# Nanobody substitutions at the interface with a DUF4253 domain

The target was a DUF4253 domain-containing protein from Actinomycetes.

Target sequence, possibly one domain of the protein: MGWQGPVNHHPPSPLSAMLRSWEDRFGVRVVRVGFDTLDVSVAAPPVTEEHALHVAAEHFAFCPDNVQQGPETLREYAKAIQGGNSWSFWWD

Starting nanobody (VHH) binder, numbered sequentially along the chain: QVQLQESGGGLVQPGGSLRLSCAASGTDFPSLVLGWYRQAPGKERELVASITSGGITNYAESVEGRFTISRDNVKNTLYLQMNSLKPEDTAMYYCRDFLDNSWGQGTQVTVSS

Structure prediction before any mutation:
């Protein structure tokens, strides 16, 4: 078993499915797992605005706190991940 | 800019059901990420349920199993089916578009015997 031990040991099924899908589509790999955070690298990020908006909606489903906190719209969030090689998630 | 209009609120007895609708116009509805919020008197507005463009849903713990969020991309309408209603569900219910933070004007739900 790789370092995915905590995720594999007690994975929430929808979260594990999303990470697997991102690995297949974007070359996502887990870089760091914190107490209430997750950092991943992204080899092939969405590069168009339309694609980034769809991915931002998936981020919302995966970790709503990344979008719900503060004044940022999901459209602004999408711009921040467009072409980006790193995603960070924080659950409150 | 999306325009959102809620409807379907009303007075219902405990244990009853209501279906709220939120009609959307002025945008590409299938791409929206949408949710229902509620605000009870003297309380802060809280998220009740959300649904992504891909159909992935989330629910507040207090309503899970009783409420169902859904969307009809042909009619450009968001729904909230509310079953087994309780007095604590009494609130003004709002729909929200997360892409640009647009809100409807709300529809009142009152659960009282």
């Amino acid at each position: 078993m790789g370092w995915q031990g905590p995720v594999n040991h007690h994975p929430p099924s929808p979260l594990s499915a999303m990470l697997r899908s991102w690995e297949d589509r974007f070359g996502v790999r887990v870089v760091r797992v914190g107490f209430d955070t997750l950092d991943v690298s992204v080899a092939a990020p969405p590069v168009t605005e339309e694609h980034a908006l769809h991915v931002a909606a998936e981020h919302f489903a995966f970790c709503p706190d990344n979008v719900q906190q503060g004044p940022e719209t999901l459209r602004e969030y999408a711009k921040a991940i467009q072409g980006g090689n790193s995603w960070s998630f924080w659950w409150d | 800019q999306v325009q959102l209009q809620e409807s379907g609120g009303g007075l219902v007895q405990p244990g009853g059901s209501l279906r709220l609708s939120c009609a959307a116009s002025g945008t590409d509805f299938p791409s929206l990420v949408l949710g229902w919020y509620r605000q009870a008197p003297g309380k802060e507005r809280e998220l009740v349920a959300s649904i992504t463009s891909g159909g992935i849903t989330n629910y507040a713990e207090s309503v899970e199993g009783r409420f169902t969020i859904s969307r009809d991309n042909v009619k450009n309408t968001l729904y909230l089916q509310m079953n087994s209603l309780k007095p604590e569900d009494t609130a003004m219910y709002y729909c929200r578009d997360f892409l640009d933070n647009s809100w409807g004007q709300g529809t009142q739900v009152t659960v009282s015997s």

All structures and outcomes described here came from computational prediction, not from measurement.

## CDR contacts with the target's A57–A61 and T73–R75 segments

The first mutant, T52->F with S53->N in the binder's CDR2, was predicted to diminish binding relative to the starting design. T52 had rested against the target's A57 and A61, while S53 only grazed target H54 and A57. The mutant could not be placed reliably on the target. A phenyl ring may have fitted poorly where threonine lay close to the helix, although the asparagine could also have contributed.

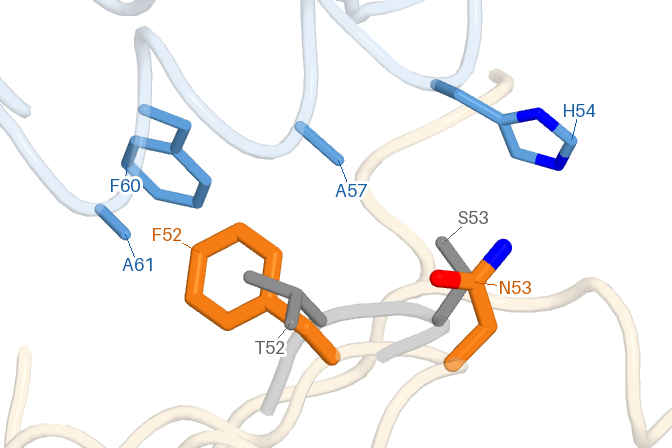
T52->F and S53->N are shown near target H54, A57, F60 and A61, with old side chains in gray, new ones in orange and target residues in blue. Throughout, dashed lines are the polar contacts of just the one model drawn; some don't hold up in repeat predictions, and the text doesn't count them.

Combining V33->I in CDR1 with D100->N in CDR3 also diminished predicted binding. V33 had touched a hydrophobic patch formed by target A57, F60 and L74, and D100 had made a salt bridge with target R75. Asparagine resembles aspartate in shape but lacks its charge, so loss of that pairing was a plausible cause. No dependable model of the complex emerged to confirm this.

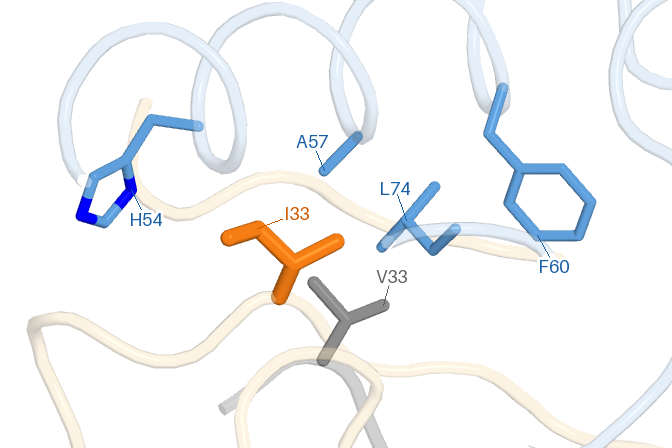
V33->I is shown with target H54, A57, F60 and L74.

The CDR3 substitutions F98->N and N101->G left predicted binding about the same and were not kept. Like the phenylalanine, N98 contacted target F60 and formed a backbone-to-backbone hydrogen bond with target L74, a bond that requires no particular side chain. G101 retained little of the asparagine's contact with target T73.

Elsewhere, binder L47 reached target P64 and binder R96 hydrogen-bonded to the backbone of target E72. In exchange, the binder lost the contacts of V33 with target F60 and T52 with target A61, as well as the L99 backbone bond to target T73. These changes may have roughly cancelled.

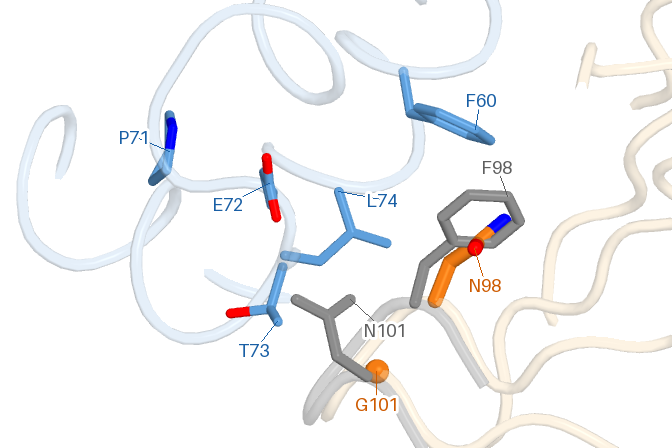
F98->N and N101->G are shown with target F60 and P71 through L74.

V33->Y together with S50->V was predicted to diminish binding. Both original binder residues, one in CDR1 and one in CDR2, had leaned on target F60. Enlarging two side chains around the same ring may have crowded it, particularly with tyrosine replacing a compact valine, but the mutant's position was too uncertain to tell.

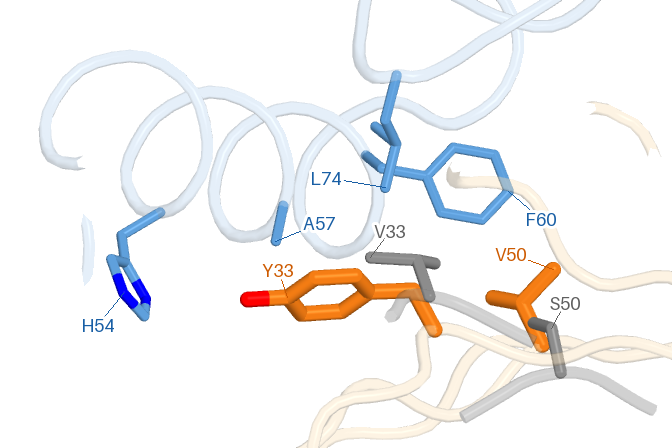
V33->Y and S50->V appear beside target H54, A57, F60 and L74.

Predicted binding was also diminished by L99->P with D100->L. Binder L99 had lain against target L74 and used its backbone to hydrogen-bond with target T73 and R75. Proline restricts the backbone and has no amide hydrogen to donate, while leucine at position 100 cannot form a salt bridge. Either could have loosened CDR3, though the new contacts were not resolved.

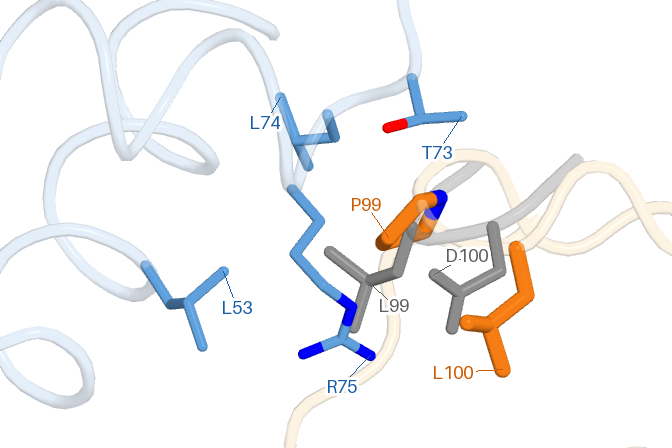
L99->P and D100->L are overlaid on the earlier design's pose, with target L53, T73, L74 and R75.

A mutant carrying S50->Y and L99->W was predicted to diminish binding, so the starting design remained the current lead. These substitutions put aromatic rings at positions that had contacted target F60 and L74, respectively, and no convincing binding arrangement resulted. Tryptophan may have been too large where the CDR3 backbone ran close to the target, but its effect could not be separated from the tyrosine's.

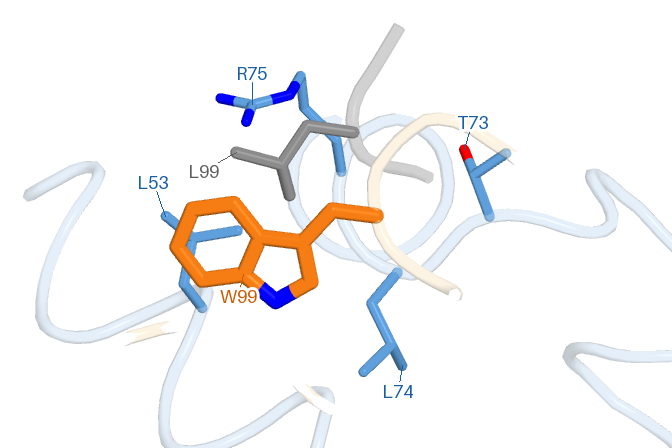
L99->W is shown with target L53, T73, L74 and R75.

At the same positions, S50->A and L99->I were predicted to boost binding, and this mutant became the current lead. A50 kept the contact with target F60. I99 lay against target L53, L74 and R75, retaining the backbone bond to R75 but not the one to T73, and binder F98 gained side-chain contact with target L74. Removing a hydroxyl beside an aromatic ring and moving the branch point of an aliphatic side chain may both have improved the nonpolar fit. Neither substitution was tested alone.

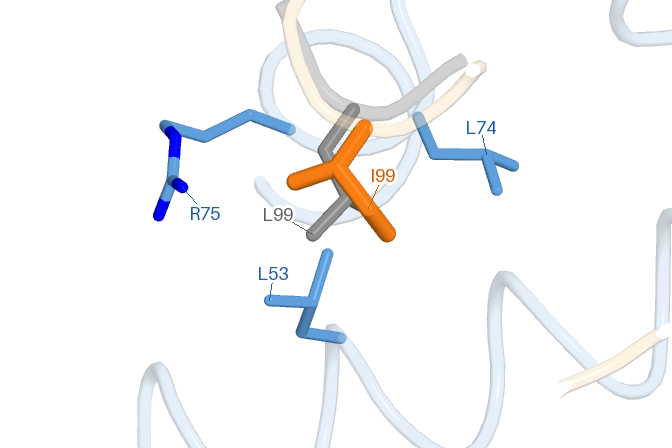
L99->I is shown with target L53, L74 and R75.

## The target's P71–T73 stretch and the surface around F60

On this new background, N58->Q with N101->F diminished predicted binding. Binder N58, in CDR2, had only brushed target F60, A61 and P64. N101 was more engaged, touching target T73 and hydrogen-bonding to the backbone of target P71. A phenylalanine side chain cannot supply that bond, which offered one explanation, although the mutant gave no trustworthy complex to inspect.

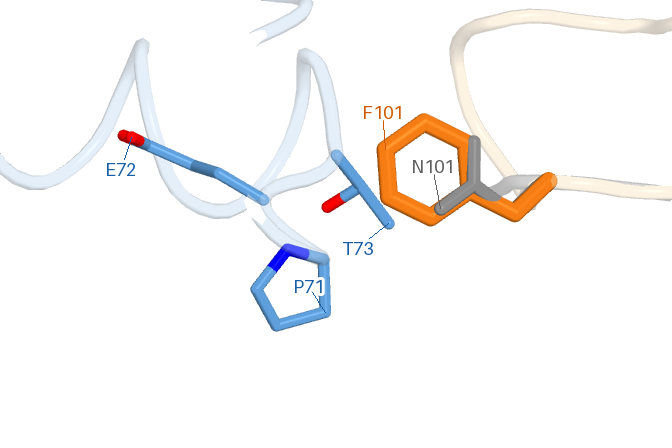
N101->F is superimposed on the earlier design's pose beside target P71, E72 and T73.

F98->G with D100->W was predicted to diminish binding sharply. In the current lead, the F98 ring spanned target F60 and L74, and D100 paired with target R75. Glycine removed the ring and made the backbone more flexible, while tryptophan replaced a small anion with a bulky neutral group. The mutant's placement was unreliable, plausibly because CDR3 had lost a hydrophobic contact and a charge pair at once.

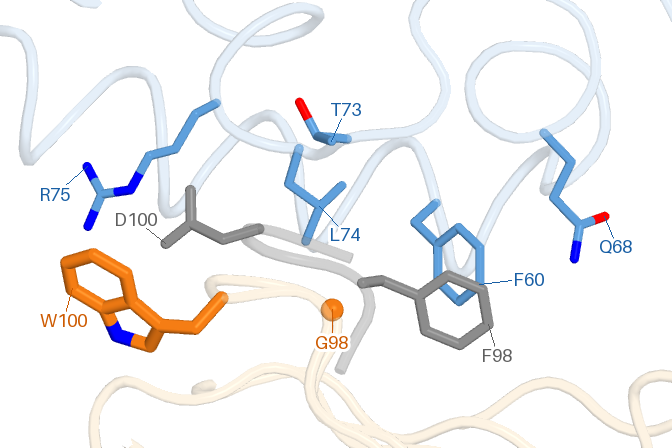
F98->G and D100->W are shown with target F60, Q68, T73, L74 and R75.

V33->L and F98->T together made little difference to predicted binding, and the current lead was retained. L33 touched the same target residues as valine had, A57, F60 and L74, whereas T98 only skimmed F60 and L74 and lost the backbone bond to L74. The binder shifted, bringing its L32 against target L53 and H54 and its L47 against target F60. It also gave up the I99 backbone bond to target R75 and the N101 contact with target T73. Added contact along the helix appeared to offset a looser CDR3.

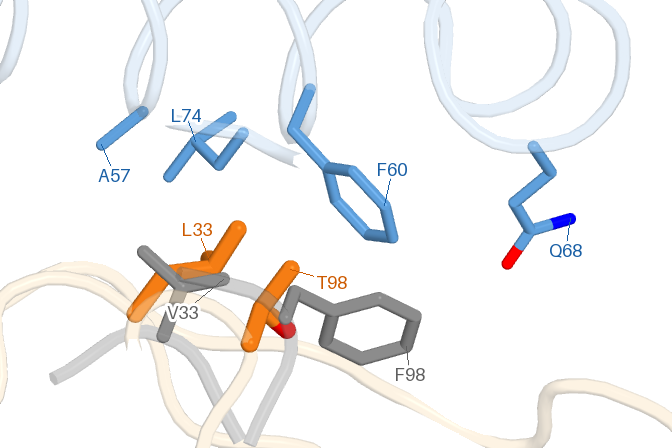
V33->L and F98->T appear with target A57, F60, Q68 and L74.

Introducing I56->Y and I99->Y was predicted to diminish binding. Binder I56, in CDR2, had contacted target A61, and I99 had nestled among target L53, L74 and R75. Neither tyrosine could be located with confidence. Together with the earlier tryptophan mutant, this suggested that position 99 accommodated aromatic rings poorly, although a second substitution was present in both cases.

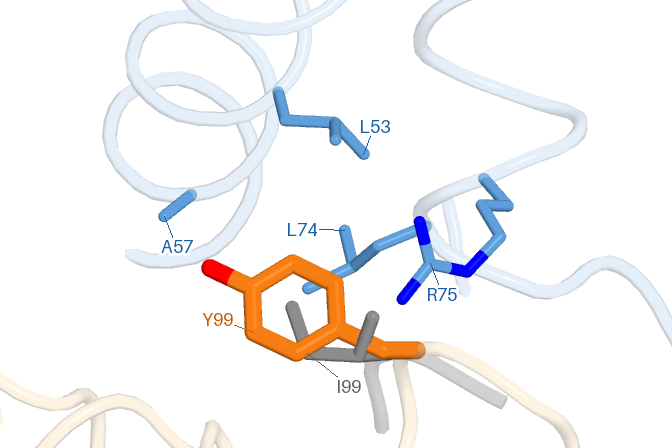
I99->Y is shown with target L53, A57, L74 and R75.

The pair A50->H and N101->I greatly diminished predicted binding. Histidine brought a polar ring to the position facing target F60, and isoleucine removed the amide that had bonded to the backbone of target P71. The resulting interface was not well defined. Loss of that amide alone seemed an incomplete explanation, since a mutant with glycine at 101 had been tolerated. Hydrophobic bulk beside the target loop, or the histidine's polarity, may have added to the cost.

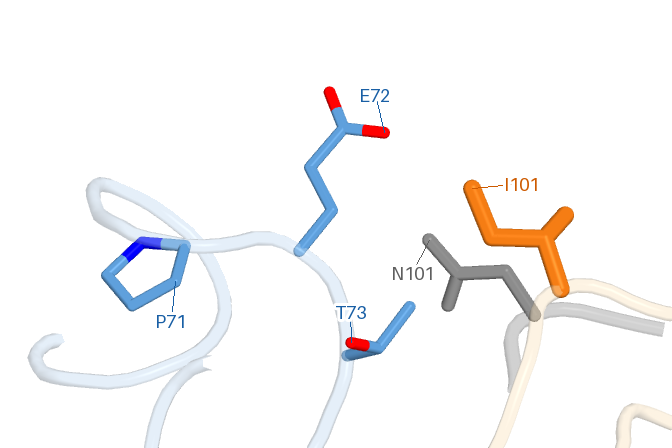
N101->I is shown beside target P71, E72 and T73.

With N58->P and D100->E, binding was again predicted to diminish. N58 had made only marginal contact with the target, but proline could have distorted the neighboring part of CDR2. Glutamate preserved the charge that paired with target R75 while extending it by one methylene group, which may have spoiled the geometry. Without a reliable model of the mutant complex, the two explanations could not be distinguished.

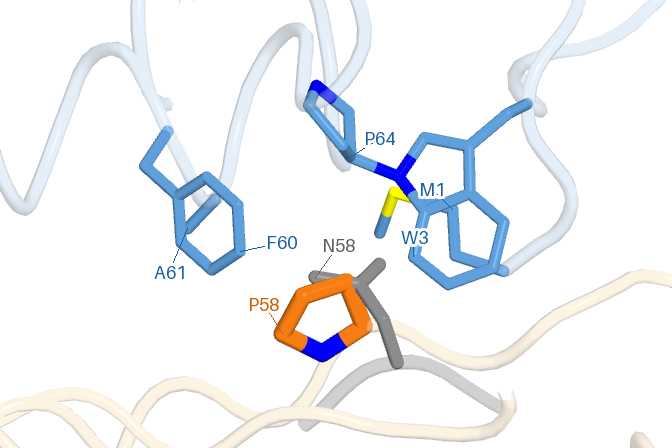
N58->P is shown with target M1, W3, F60, A61 and P64.

A50->W with F98->Y was predicted to boost binding, and both substitutions passed into the current lead. Where alanine had touched only target F60, W50 extended across F60, A61 and P64. Y98 preserved the ring contacts with target F60 and L74 and the backbone bond to L74, and binder I99 gained its own backbone bond to L74.

The broad indole plausibly covered more of this nonpolar helical surface, although the tyrosine may have shared in the gain. Size alone at position 50 therefore did not explain the earlier mutants with valine, tyrosine or histidine there.

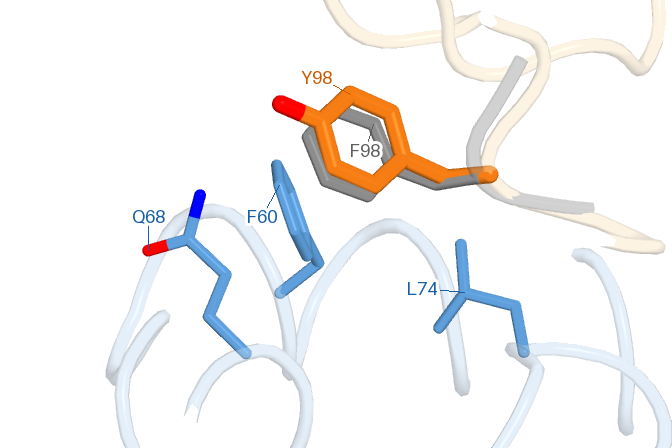
F98->Y is shown with target F60, Q68 and L74.

Substituting V33->L and Y98->R was predicted to diminish binding substantially. V33 and Y98 had both pressed against target F60 and L74, and the mutant yielded no credible docking arrangement. Because leucine at 33 had appeared in a tolerated mutant, placing a positive charge at this hydrophobic patch, near target R75, was the likelier cause. However, that earlier mutant had smaller residues at 50 and 98, so leucine may also have had less room here.

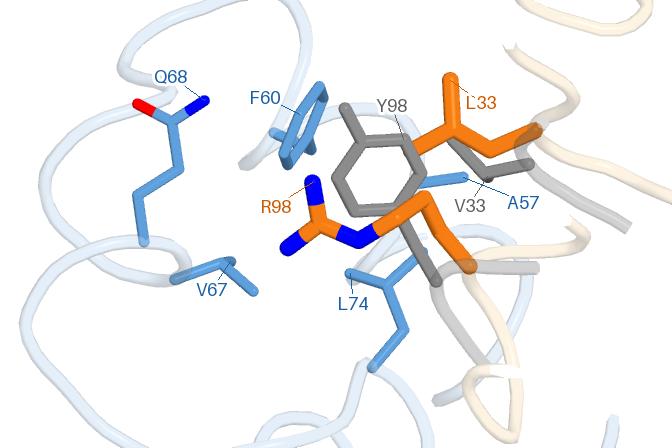
Y98->R and V33->L appear with target A57, F60, V67, Q68 and L74.

## The flanks of the site: target P14–M18, E50–H54 and R75

The CDR2 substitutions S53->Y and I56->W boosted predicted binding and were carried forward in the current lead. Isoleucine had contacted only target A61, whereas W56 also reached P14, L15 and M18 on another target helix. These nonpolar side chains offered a suitable surface for a large indole ring. Binder Y53 made no consistent contact with the target, where serine had lightly touched A57.

CDR1 also became more involved, with binder F29 meeting target E50 and L53, and binder L32 meeting target L53. Meanwhile, I99 lost its side-chain contacts with target L53 and L74. The pattern suggested a benefit from the wider interface, but the contributions of the two substitutions were not isolated.

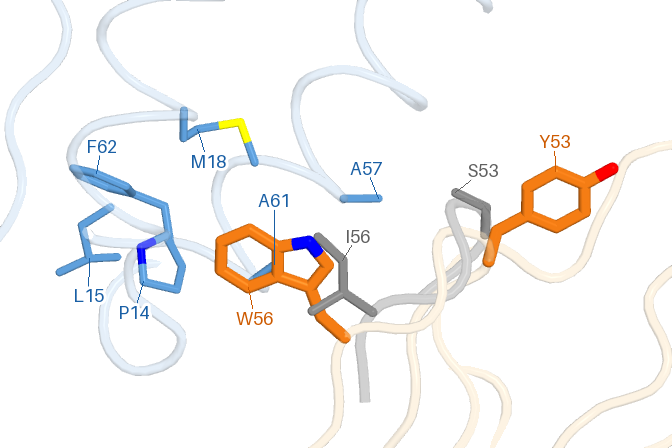
I56->W and S53->Y are shown with target P14, L15, M18, A57, A61 and F62.

L32->G combined with D100->T was predicted to diminish binding severely. Binder L32 had covered target L53, H54 and A57, and D100 had lain against target R75 as well as forming the salt bridge. Glycine left no side chain to cover the helix, and threonine carried no charge. Both losses probably mattered, though the mutant's own contacts could not be established.

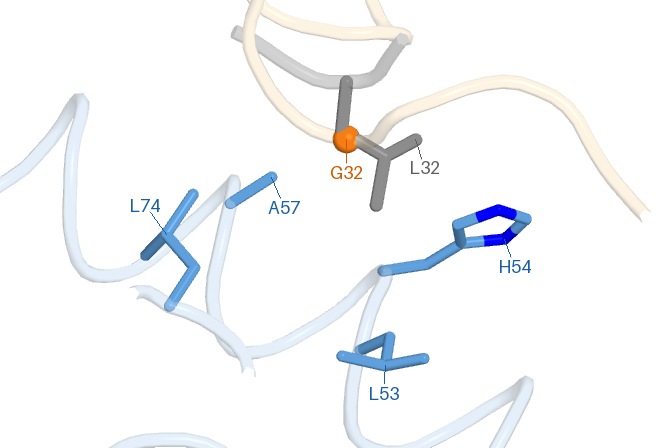
L32->G is shown with target L53, H54, A57 and L74.

Predicted binding was likewise greatly diminished by L32->I with D100->H. Isoleucine matched leucine in size and hydrophobicity, but its branch sits nearer the backbone and may have fitted differently against target L53, H54 and A57. Histidine could not replace the negative charge facing target R75. No clear binding orientation emerged, and the loss of the salt bridge, shared with the preceding mutant, was the simplest inference.

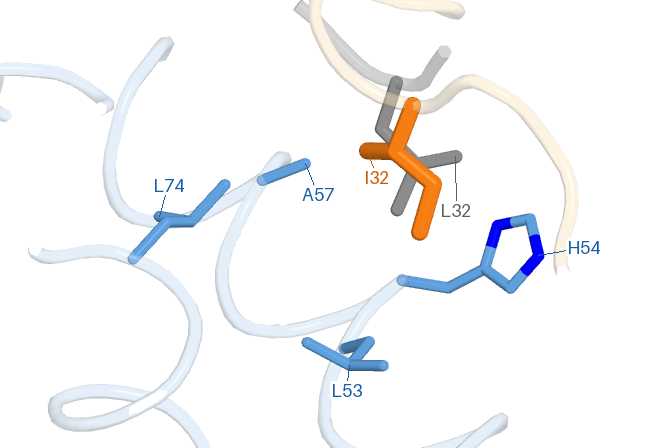
L32->I appears beside target L53, H54, A57 and L74.

F29->S with D100->S was predicted to diminish binding by a wide margin, leaving the current lead unchanged. The binder's F29 ring had rested on target E50 and L53, and D100 had engaged target R75. A small, neutral serine could reproduce neither the ring's surface nor the aspartate's charge. This may have weakened both CDR1 and CDR3 contacts, although the complex was too uncertain to show which mattered more.

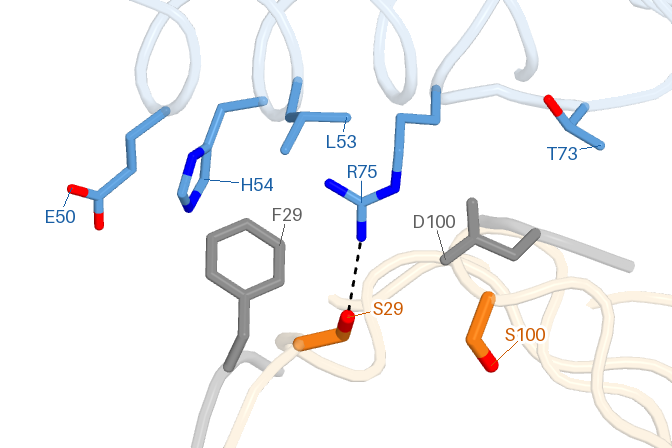
F29->S and D100->S are shown with target E50, L53, H54, T73 and R75.

## The whole interface

The best design was the lead obtained after S53->Y and I56->W. Relative to the start, it carried S50->W (by way of alanine), S53->Y, I56->W, F98->Y and L99->I. Together these were predicted to boost binding greatly, and the interface was modelled with moderate confidence.

Final binder sequence: QVQLQESGGGLVQPGGSLRLSCAASGTDFPSLVLGWYRQAPGKERELVAWITYGGWTNYAESVEGRFTISRDNVKNTLYLQMNSLKPEDTAMYYCRDYIDNSWGQGTQVTVSS

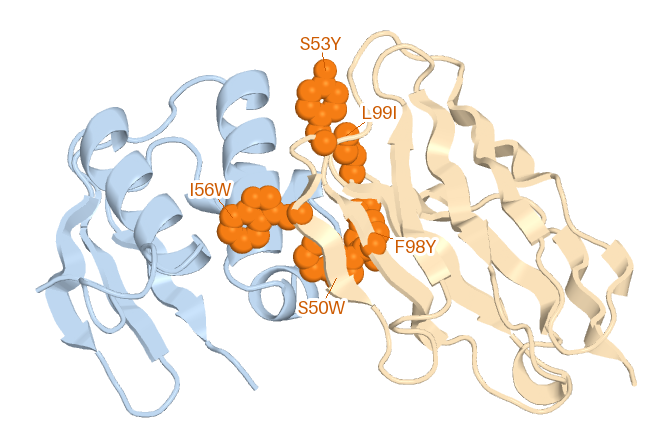
The whole final complex is shown with the target in pale blue, the binder in pale orange and the side chains that differ from the start as orange spheres.

The predictions favored broad nonpolar coverage of the target's helices. In CDR2, this meant tryptophan at 50 over target F60, A61 and P64, and tryptophan at 56 reaching target P14, L15 and M18, while binder Y53 had no evident direct role. In CDR1, they favored an aromatic F29 against target E50 and L53, and aliphatic L32 and V33 along the helix from target L53 to F60.

In CDR3, the favored arrangement held the backbone close enough to hydrogen-bond with target L74 and R75. It used tyrosine at 98 against target F60 and L74, although mutants with smaller neutral asparagine or threonine were tolerated. It also used isoleucine at 99, aspartate at 100 for the salt bridge with target R75, and a polar asparagine at 101, which in the final model touched target T73 and bonded to the backbone of target E72.

The predictions most consistently disfavored replacing D100, as every mutant that did so fared worse, even with glutamate. They also disfavored mutants with proline or an aromatic residue at 99, glycine or arginine at 98, bulky hydrophobic residues at 101, or much smaller side chains at 29 and 32. Because every mutant carried two substitutions, each of these single-position preferences remained an inference.